Designing a minibinder against glutaredoxin 3

The target is glutaredoxin 3 from a Planctomycetota bacterium, possibly one domain of the full protein. Glutaredoxins are small redox enzymes that act on disulfide bonds.

Target sequence: MTTKPKVTVYRTAYCPFCIQAVRFLRELGVEFEEVSLDDHPDRRAFTSSILPGHTTVPLVVVGDRPLGGLDDLHALHRRGALLSALSG

The binder is a 73-residue helical minibinder.

Starting design: SNRVILLLLRFAKRMIEKFPQDADNQKAAFYSLASMIRNGGREEVKRDLEEILEAEKDPELKKELKEVIDALN

Predicted complex (target, then binder):
């Protein structure tokens, strides 16, 4: 019996960095959900409530643990830590 | 080469005007796409823009975006 933490990508439709983040995770074989903030009245406040100081999309969250945006995924990947971070 | 970058940045200006709360993020993202085009990433950029095209509902913006996509072929 194993449970993997849910990986969530908060995004908007008109977001090239979000598209790049989703493609990056997909190519690594990572399971994730996308949650659209297109209709959210204050996207900056929403993302900041999850990760203080992070006012943009994408925002990637693993279970209750925010990882950050595309640059943070790339940084984790460069040091070989991304798949571990996504697993939990 | 220069034409596709000009068209991309013209489209970026439209997106920034439409979604001003996202302006800094959009500017950074579209300049990154322009850099990718210059460095041999045209197919990746085309795929990104096709995803935006599917989400875009404004026919004038769709027309402009299609022009960028066609210029990447």
């Amino acid at each position: 019996m194993t449970t993997k933490p849910k990986v969530t990508v908060y995004r908007t439709a008109y977001c090239p960095f979000c598209i790049q983040a989703v493609r990056f995770l997909r190519e690594l074989g990572v399971e994730f959900e996308e949650v659209s903030l297109d209709d959210h009245p204050d996207r900056r406040a929403f993302t900041s409530s999850i990760l203080p100081g992070h006012t943009t999309v994408p925002l990637v969250v693993v279970g209750d643990r925010p990882l950050g945006g595309l640059d943070d995924l790339h940084a984790l990947h460069r040091r070989g830590a991304l798949l571990s971070a996504l697993s939990g | 080469s220069n034409r596709v970058i000009l068209l991309l940045l013209r489209f970026a200006k439209r997106m920034i005007e439409k979604f001003p709360q996202d302006a800094d993020n959009q500017k950074a993202a579209f300049y990154s796409l322009a850099s990718m085009i210059r460095n041999g990433g045209r197919e990746e950029v085309k795929r990104d823009l096709e995803e935006i095209l599917e989400a875009e509902k404004d026919p004038e913006l769709k027309k402009e975006l299609k022009e960028v996509i066609d210029a990447l072929n």

The starting design sits against the target's Y14, P16, F17 and I19, with the target's arginines R23 and R43 close by. Helix 2 of the binder lies at the center: A29 rests on the target's P16 and F17, L33 on P16, and N25 reaches the target's T56 and the backbone of V57. In the loop before it, F19 covers the target's Y14 and D22 forms a salt bridge with R43. On helix 3, D48 pairs with the target's R23 and I52 touches P16 and I19.

Every structure and every outcome here is computed, and no experiment stands behind any of them. The template is the best design so far, and each new design is compared with it.

1. Q: Is L33Q, on helix 2, a neutral change as far as binding goes?
A: Yes, neutral by prediction, so the template stays. Both L33 and Q33 lie against the target's P16. Elsewhere, the binder's Q21 gains hydrogen bonds to the backbone of the target's H40 and R43, and D24 gains a salt bridge with R44. Against that, A29 loses the target's F17 and F30 loses P16. These gains and losses may roughly cancel.

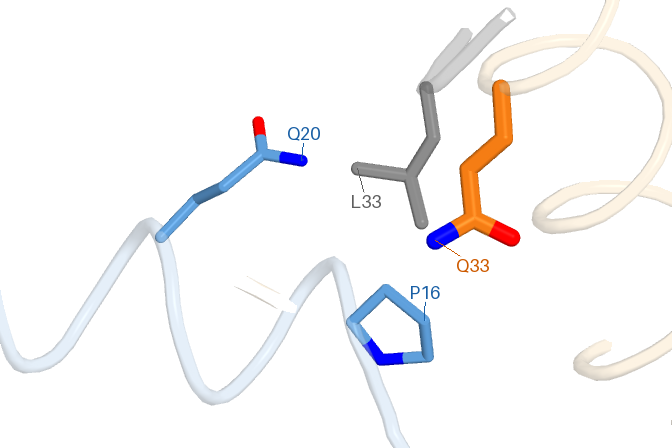
L33Q beside the target's P16 and Q20, with the old side chain in gray, the new one in orange and the target's residues in blue. Here and below, any dashes link polar atoms that lie close in one sampled model; the text goes by what most predictions agree on, which may be fewer bonds.

2. Q: Predict the direction in which N25Q, at the loop-facing part of the interface on helix 2, shifts affinity for the target.
A: Neither direction; affinity is likely unchanged, and the template stays. N25 touches the target's T56 and hydrogen-bonds to the backbone of V57. Q25 keeps both contacts and also touches V57 itself. The two side chains carry the same amide group, which probably explains why so little changes.

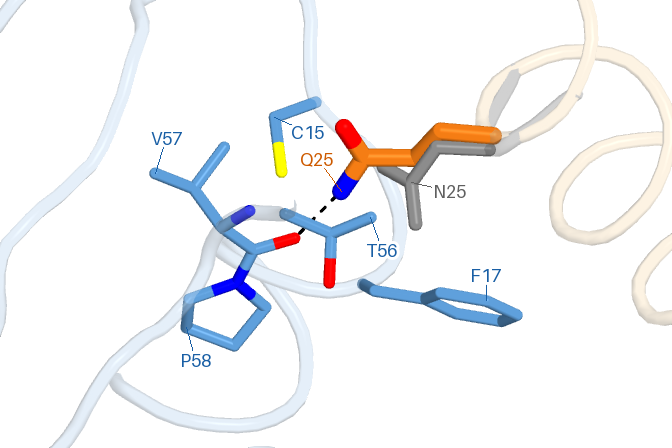
N25Q near the target's T56 and V57, with C15, F17 and P58 also drawn.

3. Q: Tell me if A29F, in the middle of helix 2, compromises binding.
A: Yes, binding is predicted to be badly compromised, and the template stays. A29 is a small residue lying against the target's P16 and F17. With F29 the model finds no placement it trusts, so no new contacts can be read. Phenylalanine is much larger than alanine, and there is probably no room for it here.

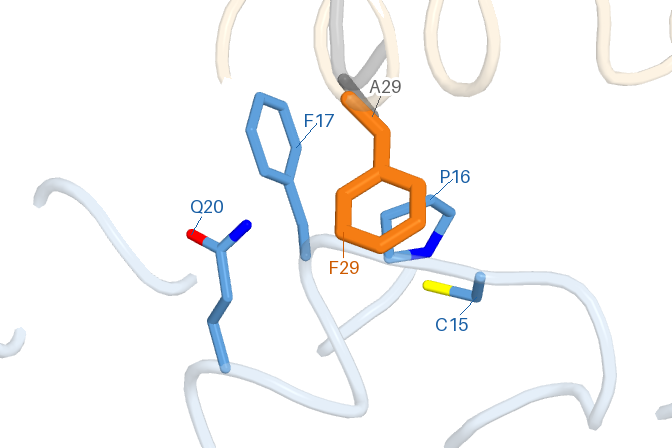
A29F laid onto the earlier design's pose, near the target's C15, P16, F17 and Q20.

4. Q: If we make M15R, A29R and E56I together, do we lose affinity?
A: Yes, affinity is expected to fall a long way, and the template is kept. M15 on helix 1 and E56 after helix 3 both touch the target's Y14, while A29 lies on P16 and F17. The triple mutant has no reliable pose. Arginine at 29 is again far bulkier than alanine, which may contribute, but the three mutations cannot be separated.

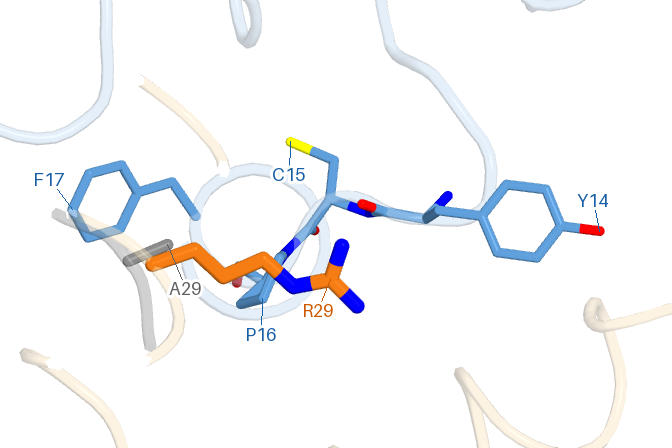
A29R laid onto the earlier design's pose, near the target's Y14, C15, P16 and F17.

5. Q: How would you describe the impact of F19H, in the loop between helices 1 and 2, on binding?
A: Positive, most likely, and by a plain margin, so this design becomes the template. F19 and H19 both lie against the target's Y14. The one recorded gain is nearby, where the binder's Q21 now hydrogen-bonds to the backbone of the target's R43. Histidine is aromatic like phenylalanine but more polar, which may suit this loop better.

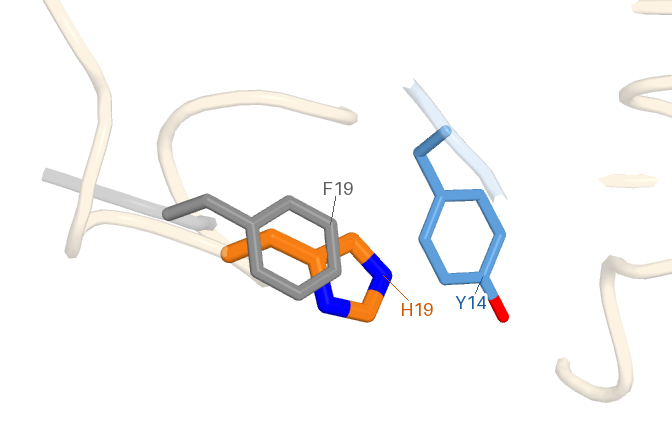
F19H against the target's Y14.

6. Q: Is A29V harmful or helpful?
A: Harmful, apparently, and severely so in the prediction; the template does not change. A29 still rests on the target's P16 and F17, and V29 leaves the model without a dependable pose. Valine is only modestly larger than alanine, so the space at this position seems to be very tight.

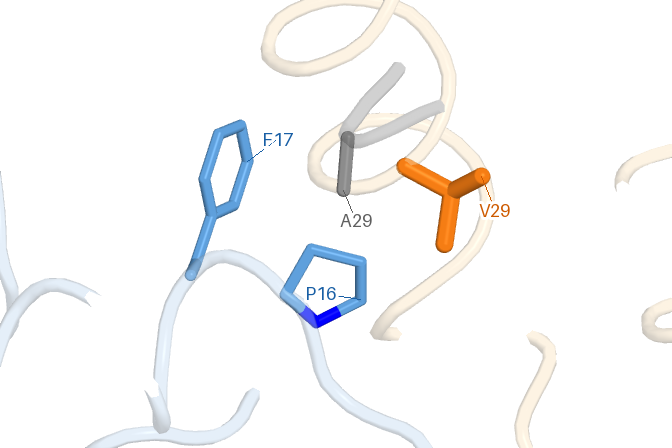
A29V laid onto the earlier design's pose, near the target's P16 and F17.

7. Q: Is the set Q21L, R47Q and D48Y a neutral change as far as binding goes?
A: No, it's detrimental, with a large predicted loss, and the template stays. Q21 hydrogen-bonds to the backbone of the target's H40 and R43. On helix 3, R47 lies against the target's R23 despite their like charges, and D48 forms a salt bridge with R23 and a hydrogen bond to Q20. The triple mutant yields no pose worth reading. It gives up polar and charged groups at three places, and this test cannot say which matters most.

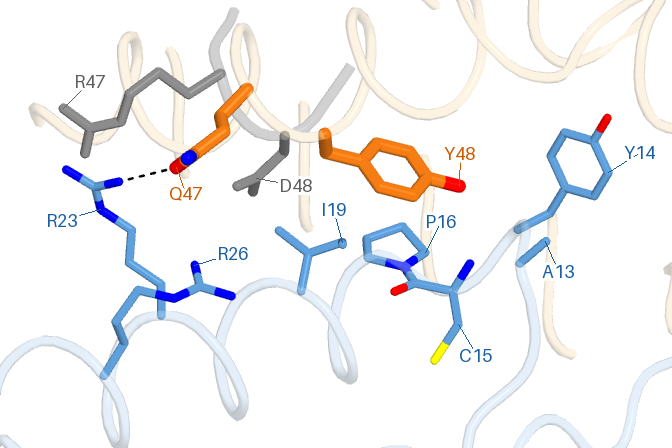
D48Y and R47Q near the target's I19 and R23, with A13, Y14, C15, P16 and R26 also drawn.

8. Q: Predict the direction in which H19L, R47E and I52Y together shift affinity for the target.
A: Downward; affinity likely drops sharply, and the template holds. H19 covers the target's Y14, R47 lies along R23, and I52 on helix 3 touches Y14 and I19. The model cannot place the new design with confidence, so the contacts do not show which mutation is to blame.

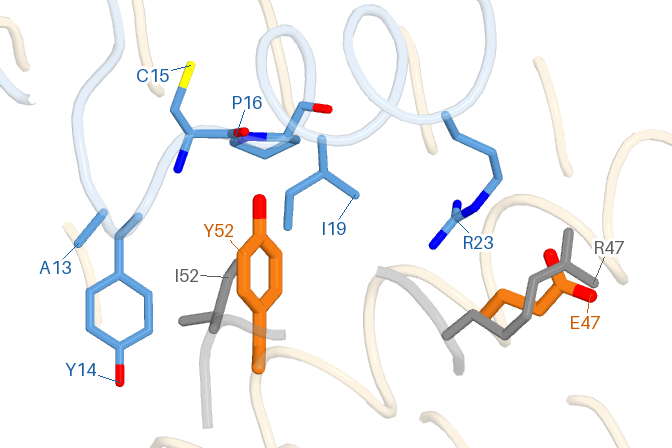
I52Y and R47E near the target's Y14, I19 and R23, with A13, C15 and P16 also drawn.

9. Q: Tell me if A12W, N25Q and Q26L together compromise binding.
A: They don't; they are predicted to strengthen it greatly, and this design is the new template. A12 on helix 1 makes no steady contact, whereas W12 lies against the target's P16. Q25 keeps N25's contacts with T56 and the backbone of V57. L26 gives up Q26's hydrogen bond to the backbone of the target's Y14 and only grazes that residue, while the binder's D22 gains a hydrogen bond to Y14. F30 loses P16 and E56 loses Y14. The large new aromatic surface of W12 may help, but the three mutations are not tested apart.

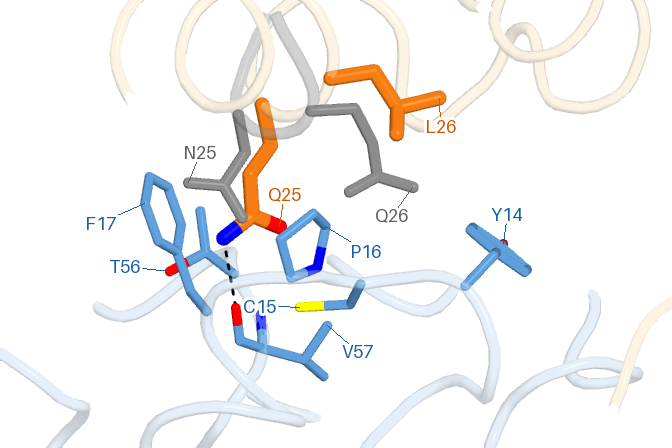
N25Q and Q26L near the target's Y14, T56 and V57, with C15, P16 and F17 also drawn.

10. Q: If we make D22Q, E51A and A55Y, do we lose affinity?
A: Yes, affinity is predicted to fall heavily, and the template is unchanged. D22 pairs with the target's R43 and hydrogen-bonds to Y14. E51 on helix 3 pairs with R23 and touches I19, while A55 has only slight contact with A13. No trustworthy pose emerges for the mutant. Two negative charges that face target arginines are gone, a likely cost, though A55Y could share the blame.

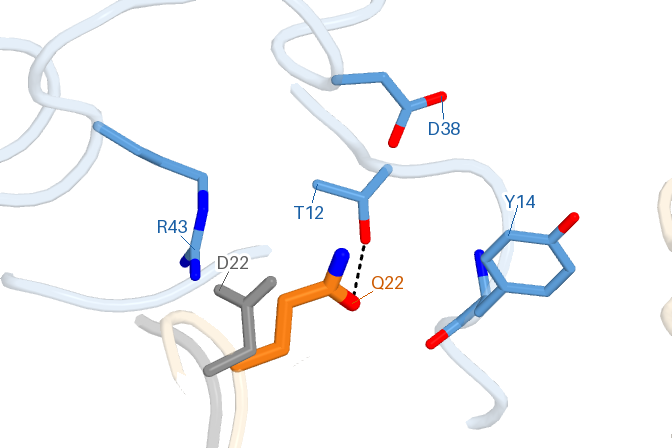
D22Q near the target's Y14 and R43, with T12 and D38 also drawn.

11. Q: How would you describe the impact of Q25N, A29S and R47E on binding?
A: Negative, most likely, by a plain margin, so the template stays. N25 keeps the hydrogen bond to the backbone of the target's V57 but loses T56. S29 still touches P16 and F17, and E47 forms a salt bridge with R23. Meanwhile D22 loses its contacts with Y14, and E51 loses its salt bridge with R23. The two acids on helix 3 may be competing for one arginine, but the combination hides each mutation's share.

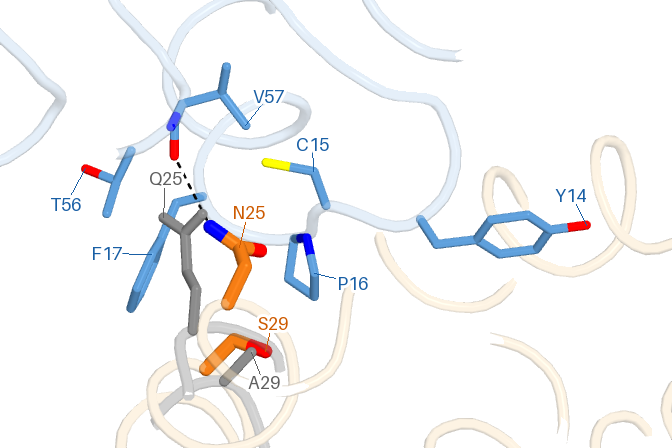
Q25N and A29S near the target's P16, F17, T56 and V57, with Y14 and C15 also drawn.

12. Q: Is Q21L, in the loop before helix 2, harmful or helpful?
A: Harmful, apparently, with a large predicted loss; the template remains. Q21 hydrogen-bonds to the backbone of the target's H40 and R43. L21 makes no steady contact, the pose shifts, D22 loses Y14 and Q25 loses T56. Leucine's side chain cannot form hydrogen bonds, which probably accounts for much of this.

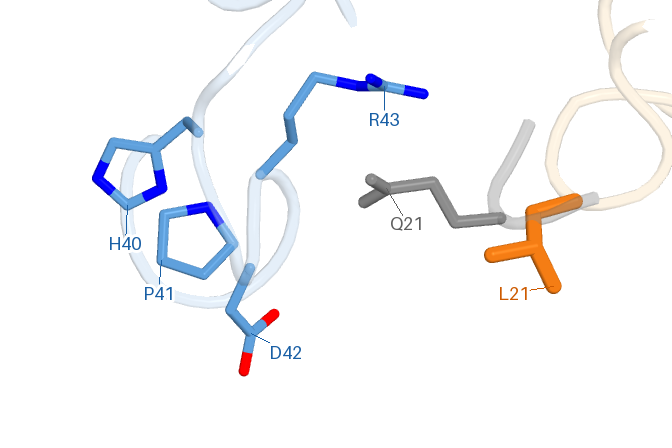
Q21L near the target's H40, P41, D42 and R43.

13. Q: Is L26D, on helix 2, a neutral change as far as binding goes?
A: No, it's detrimental by a plain margin, as predicted, and the template is kept. Both L26 and D26 only graze the target's Y14. Around them, A55's backbone gains a hydrogen bond to Y14 and E56 touches it again, but D22 loses its contacts there. A charged group may suit the surroundings of this aromatic residue less well than a greasy one.

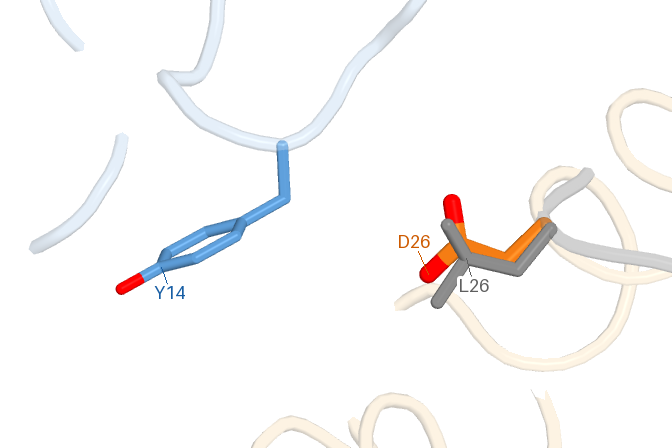
L26D beside the target's Y14.

14. Q: Predict the direction in which K13M, L26G and R47E together shift affinity for the target.
A: Downward; affinity likely drops by a large amount, so the template stays. K13 on helix 1 makes no steady contact, L26 sits lightly by the target's Y14, and R47 lies along R23. The model gives no firm pose for the mutant, and the contacts cannot assign the loss to any one change.

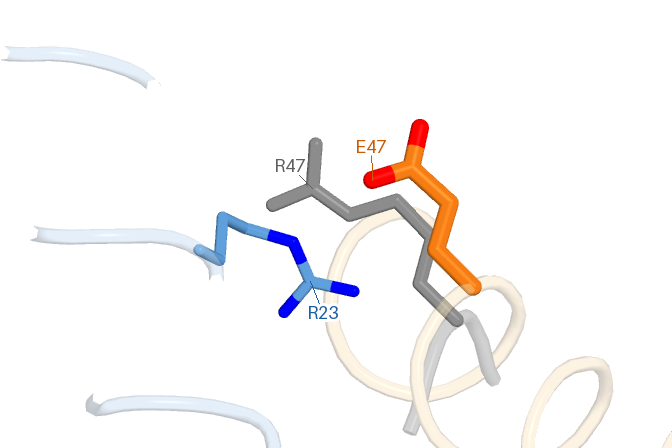
R47E near the target's R23.

15. Q: Tell me if Q25F compromises binding.
A: Yes, binding is predicted to be strongly compromised, and the template stands. Q25 touches the target's T56 and hydrogen-bonds to the backbone of V57. With F25 the pose is no longer reliable. Phenylalanine's side chain cannot replace that hydrogen bond, which is a likely reason for the loss.

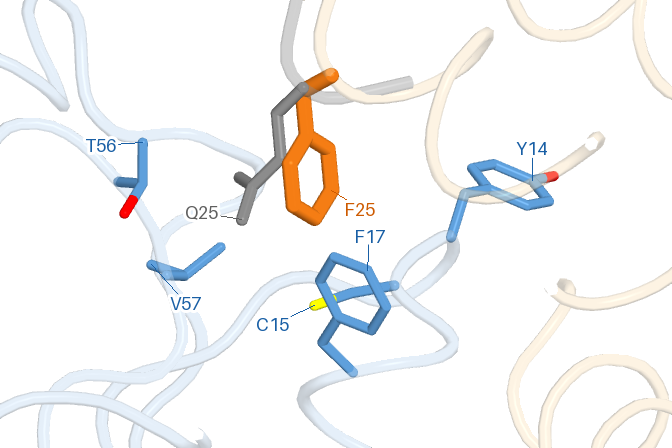
Q25F near the target's T56 and V57, with Y14, C15 and F17 also drawn.

16. Q: If we make R47E alone, do we lose affinity?
A: Yes, affinity is expected to fall substantially, and the template does not change. R47 lies against the target's R23, a pairing of like charges, so glutamate looks attractive on paper. Yet E47 hardly meets R23, the pose shifts, Q21 no longer lies against R43, and D22 loses Y14. Charge alone does not explain this result, and the contacts leave the cause open.

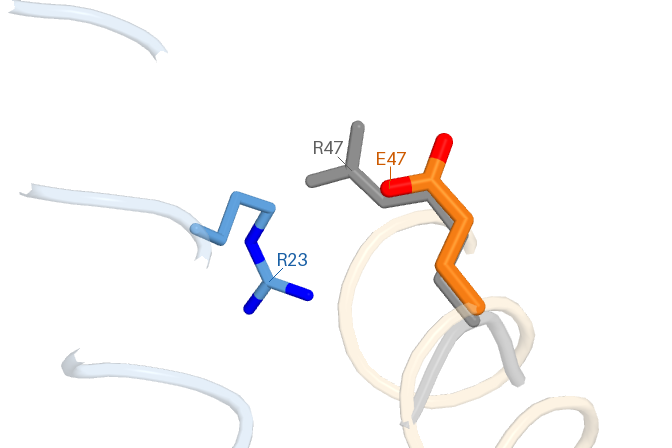
R47E beside the target's R23.

17. Q: How would you describe the impact of H19N, M36K and E51D on binding?
A: Negative, most likely, and strongly so; the template stays. The binder takes up a different pose. N19 touches the target's Q20 instead of Y14, K36 at the end of helix 2 moves from slight contact with Q20 to Y14, and D51 pairs with R43 and R44 instead of R23. New salt bridges do not rescue the prediction, and the three mutations cannot be told apart.

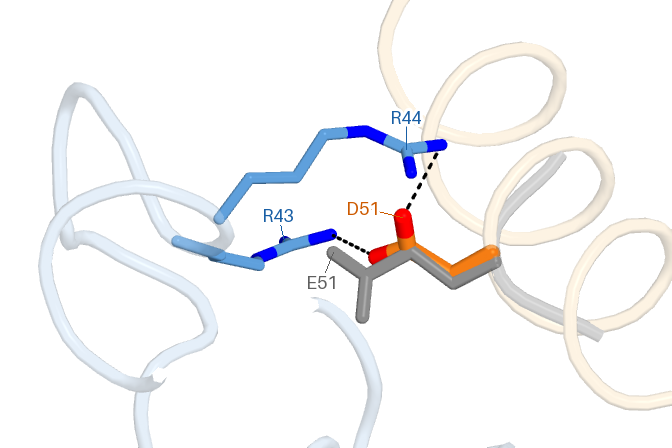
E51D near the target's R43 and R44, with the old binder laid onto the new pose.

18. Q: Is L33Q, now made on the current template, harmful or helpful?
A: Helpful, apparently, by a plain predicted margin, and this design becomes the template. Q33 only grazes the target's P16, where L33 lies against it. Nearby, L26 now rests on Y14, A28 on F17 and I52 on P16. The same mutation is neutral on the starting design, so its effect seems to depend on its surroundings.

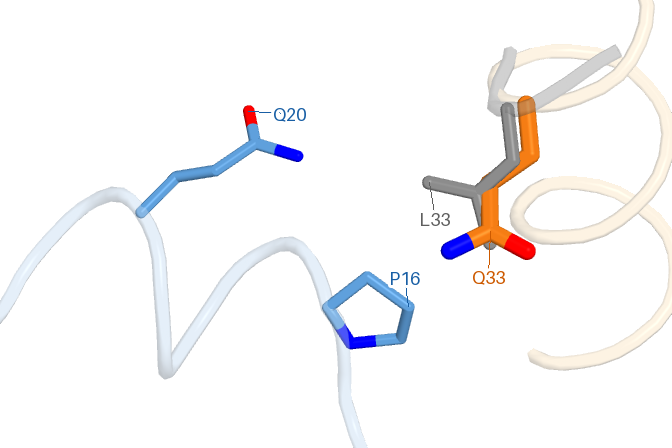
L33Q near the target's P16 and Q20.

The best design overall is this last one, which carries A12W, F19H, N25Q, Q26L and L33Q. It is predicted to bind far better than the starting design.

Final design: SNRVILLLLRFWKRMIEKHPQDADQLKAAFYSQASMIRNGGREEVKRDLEEILEAEKDPELKKELKEVIDALN

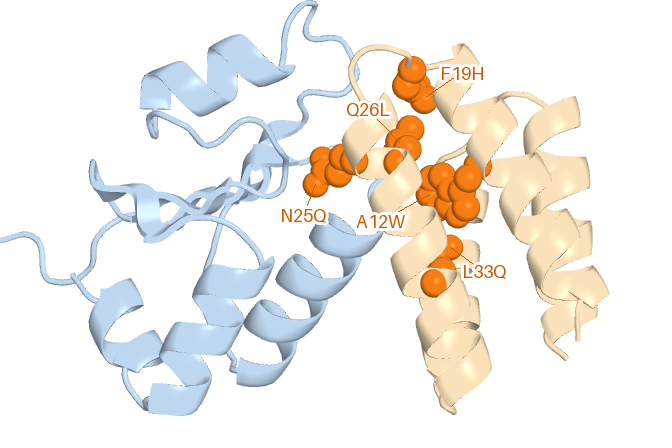
The whole final complex, with the target in pale blue, the binder in pale orange and the side chains that differ from the start as orange spheres.

What does this target want from a binder? The predictions favor a small residue at 29, against the target's P16 and F17: valine and phenylalanine each fail alone, and serine keeps the contacts but is tested only in company. They favor side chains that can hydrogen-bond at 21 and 25, facing the backbones of R43 and V57, where leucine and phenylalanine respectively do badly. At 19, histidine does better than phenylalanine against Y14.

Acids at 22, 48 and 51 suit the target's arginines R43 and R23, though they are changed only in combinations. Arginine at 47 is best left alone, even beside R23, for reasons the contacts do not settle. Tryptophan at 12 and leucine at 26 belong to a strongly favored set, but their separate shares are unknown; at 26, aspartate does worse than leucine. Glutamine at 33 helps only in the later template. What to avoid, then, is bulk at 29, greasy replacements at 21 and 25, and the assumption that a new salt bridge must improve the whole.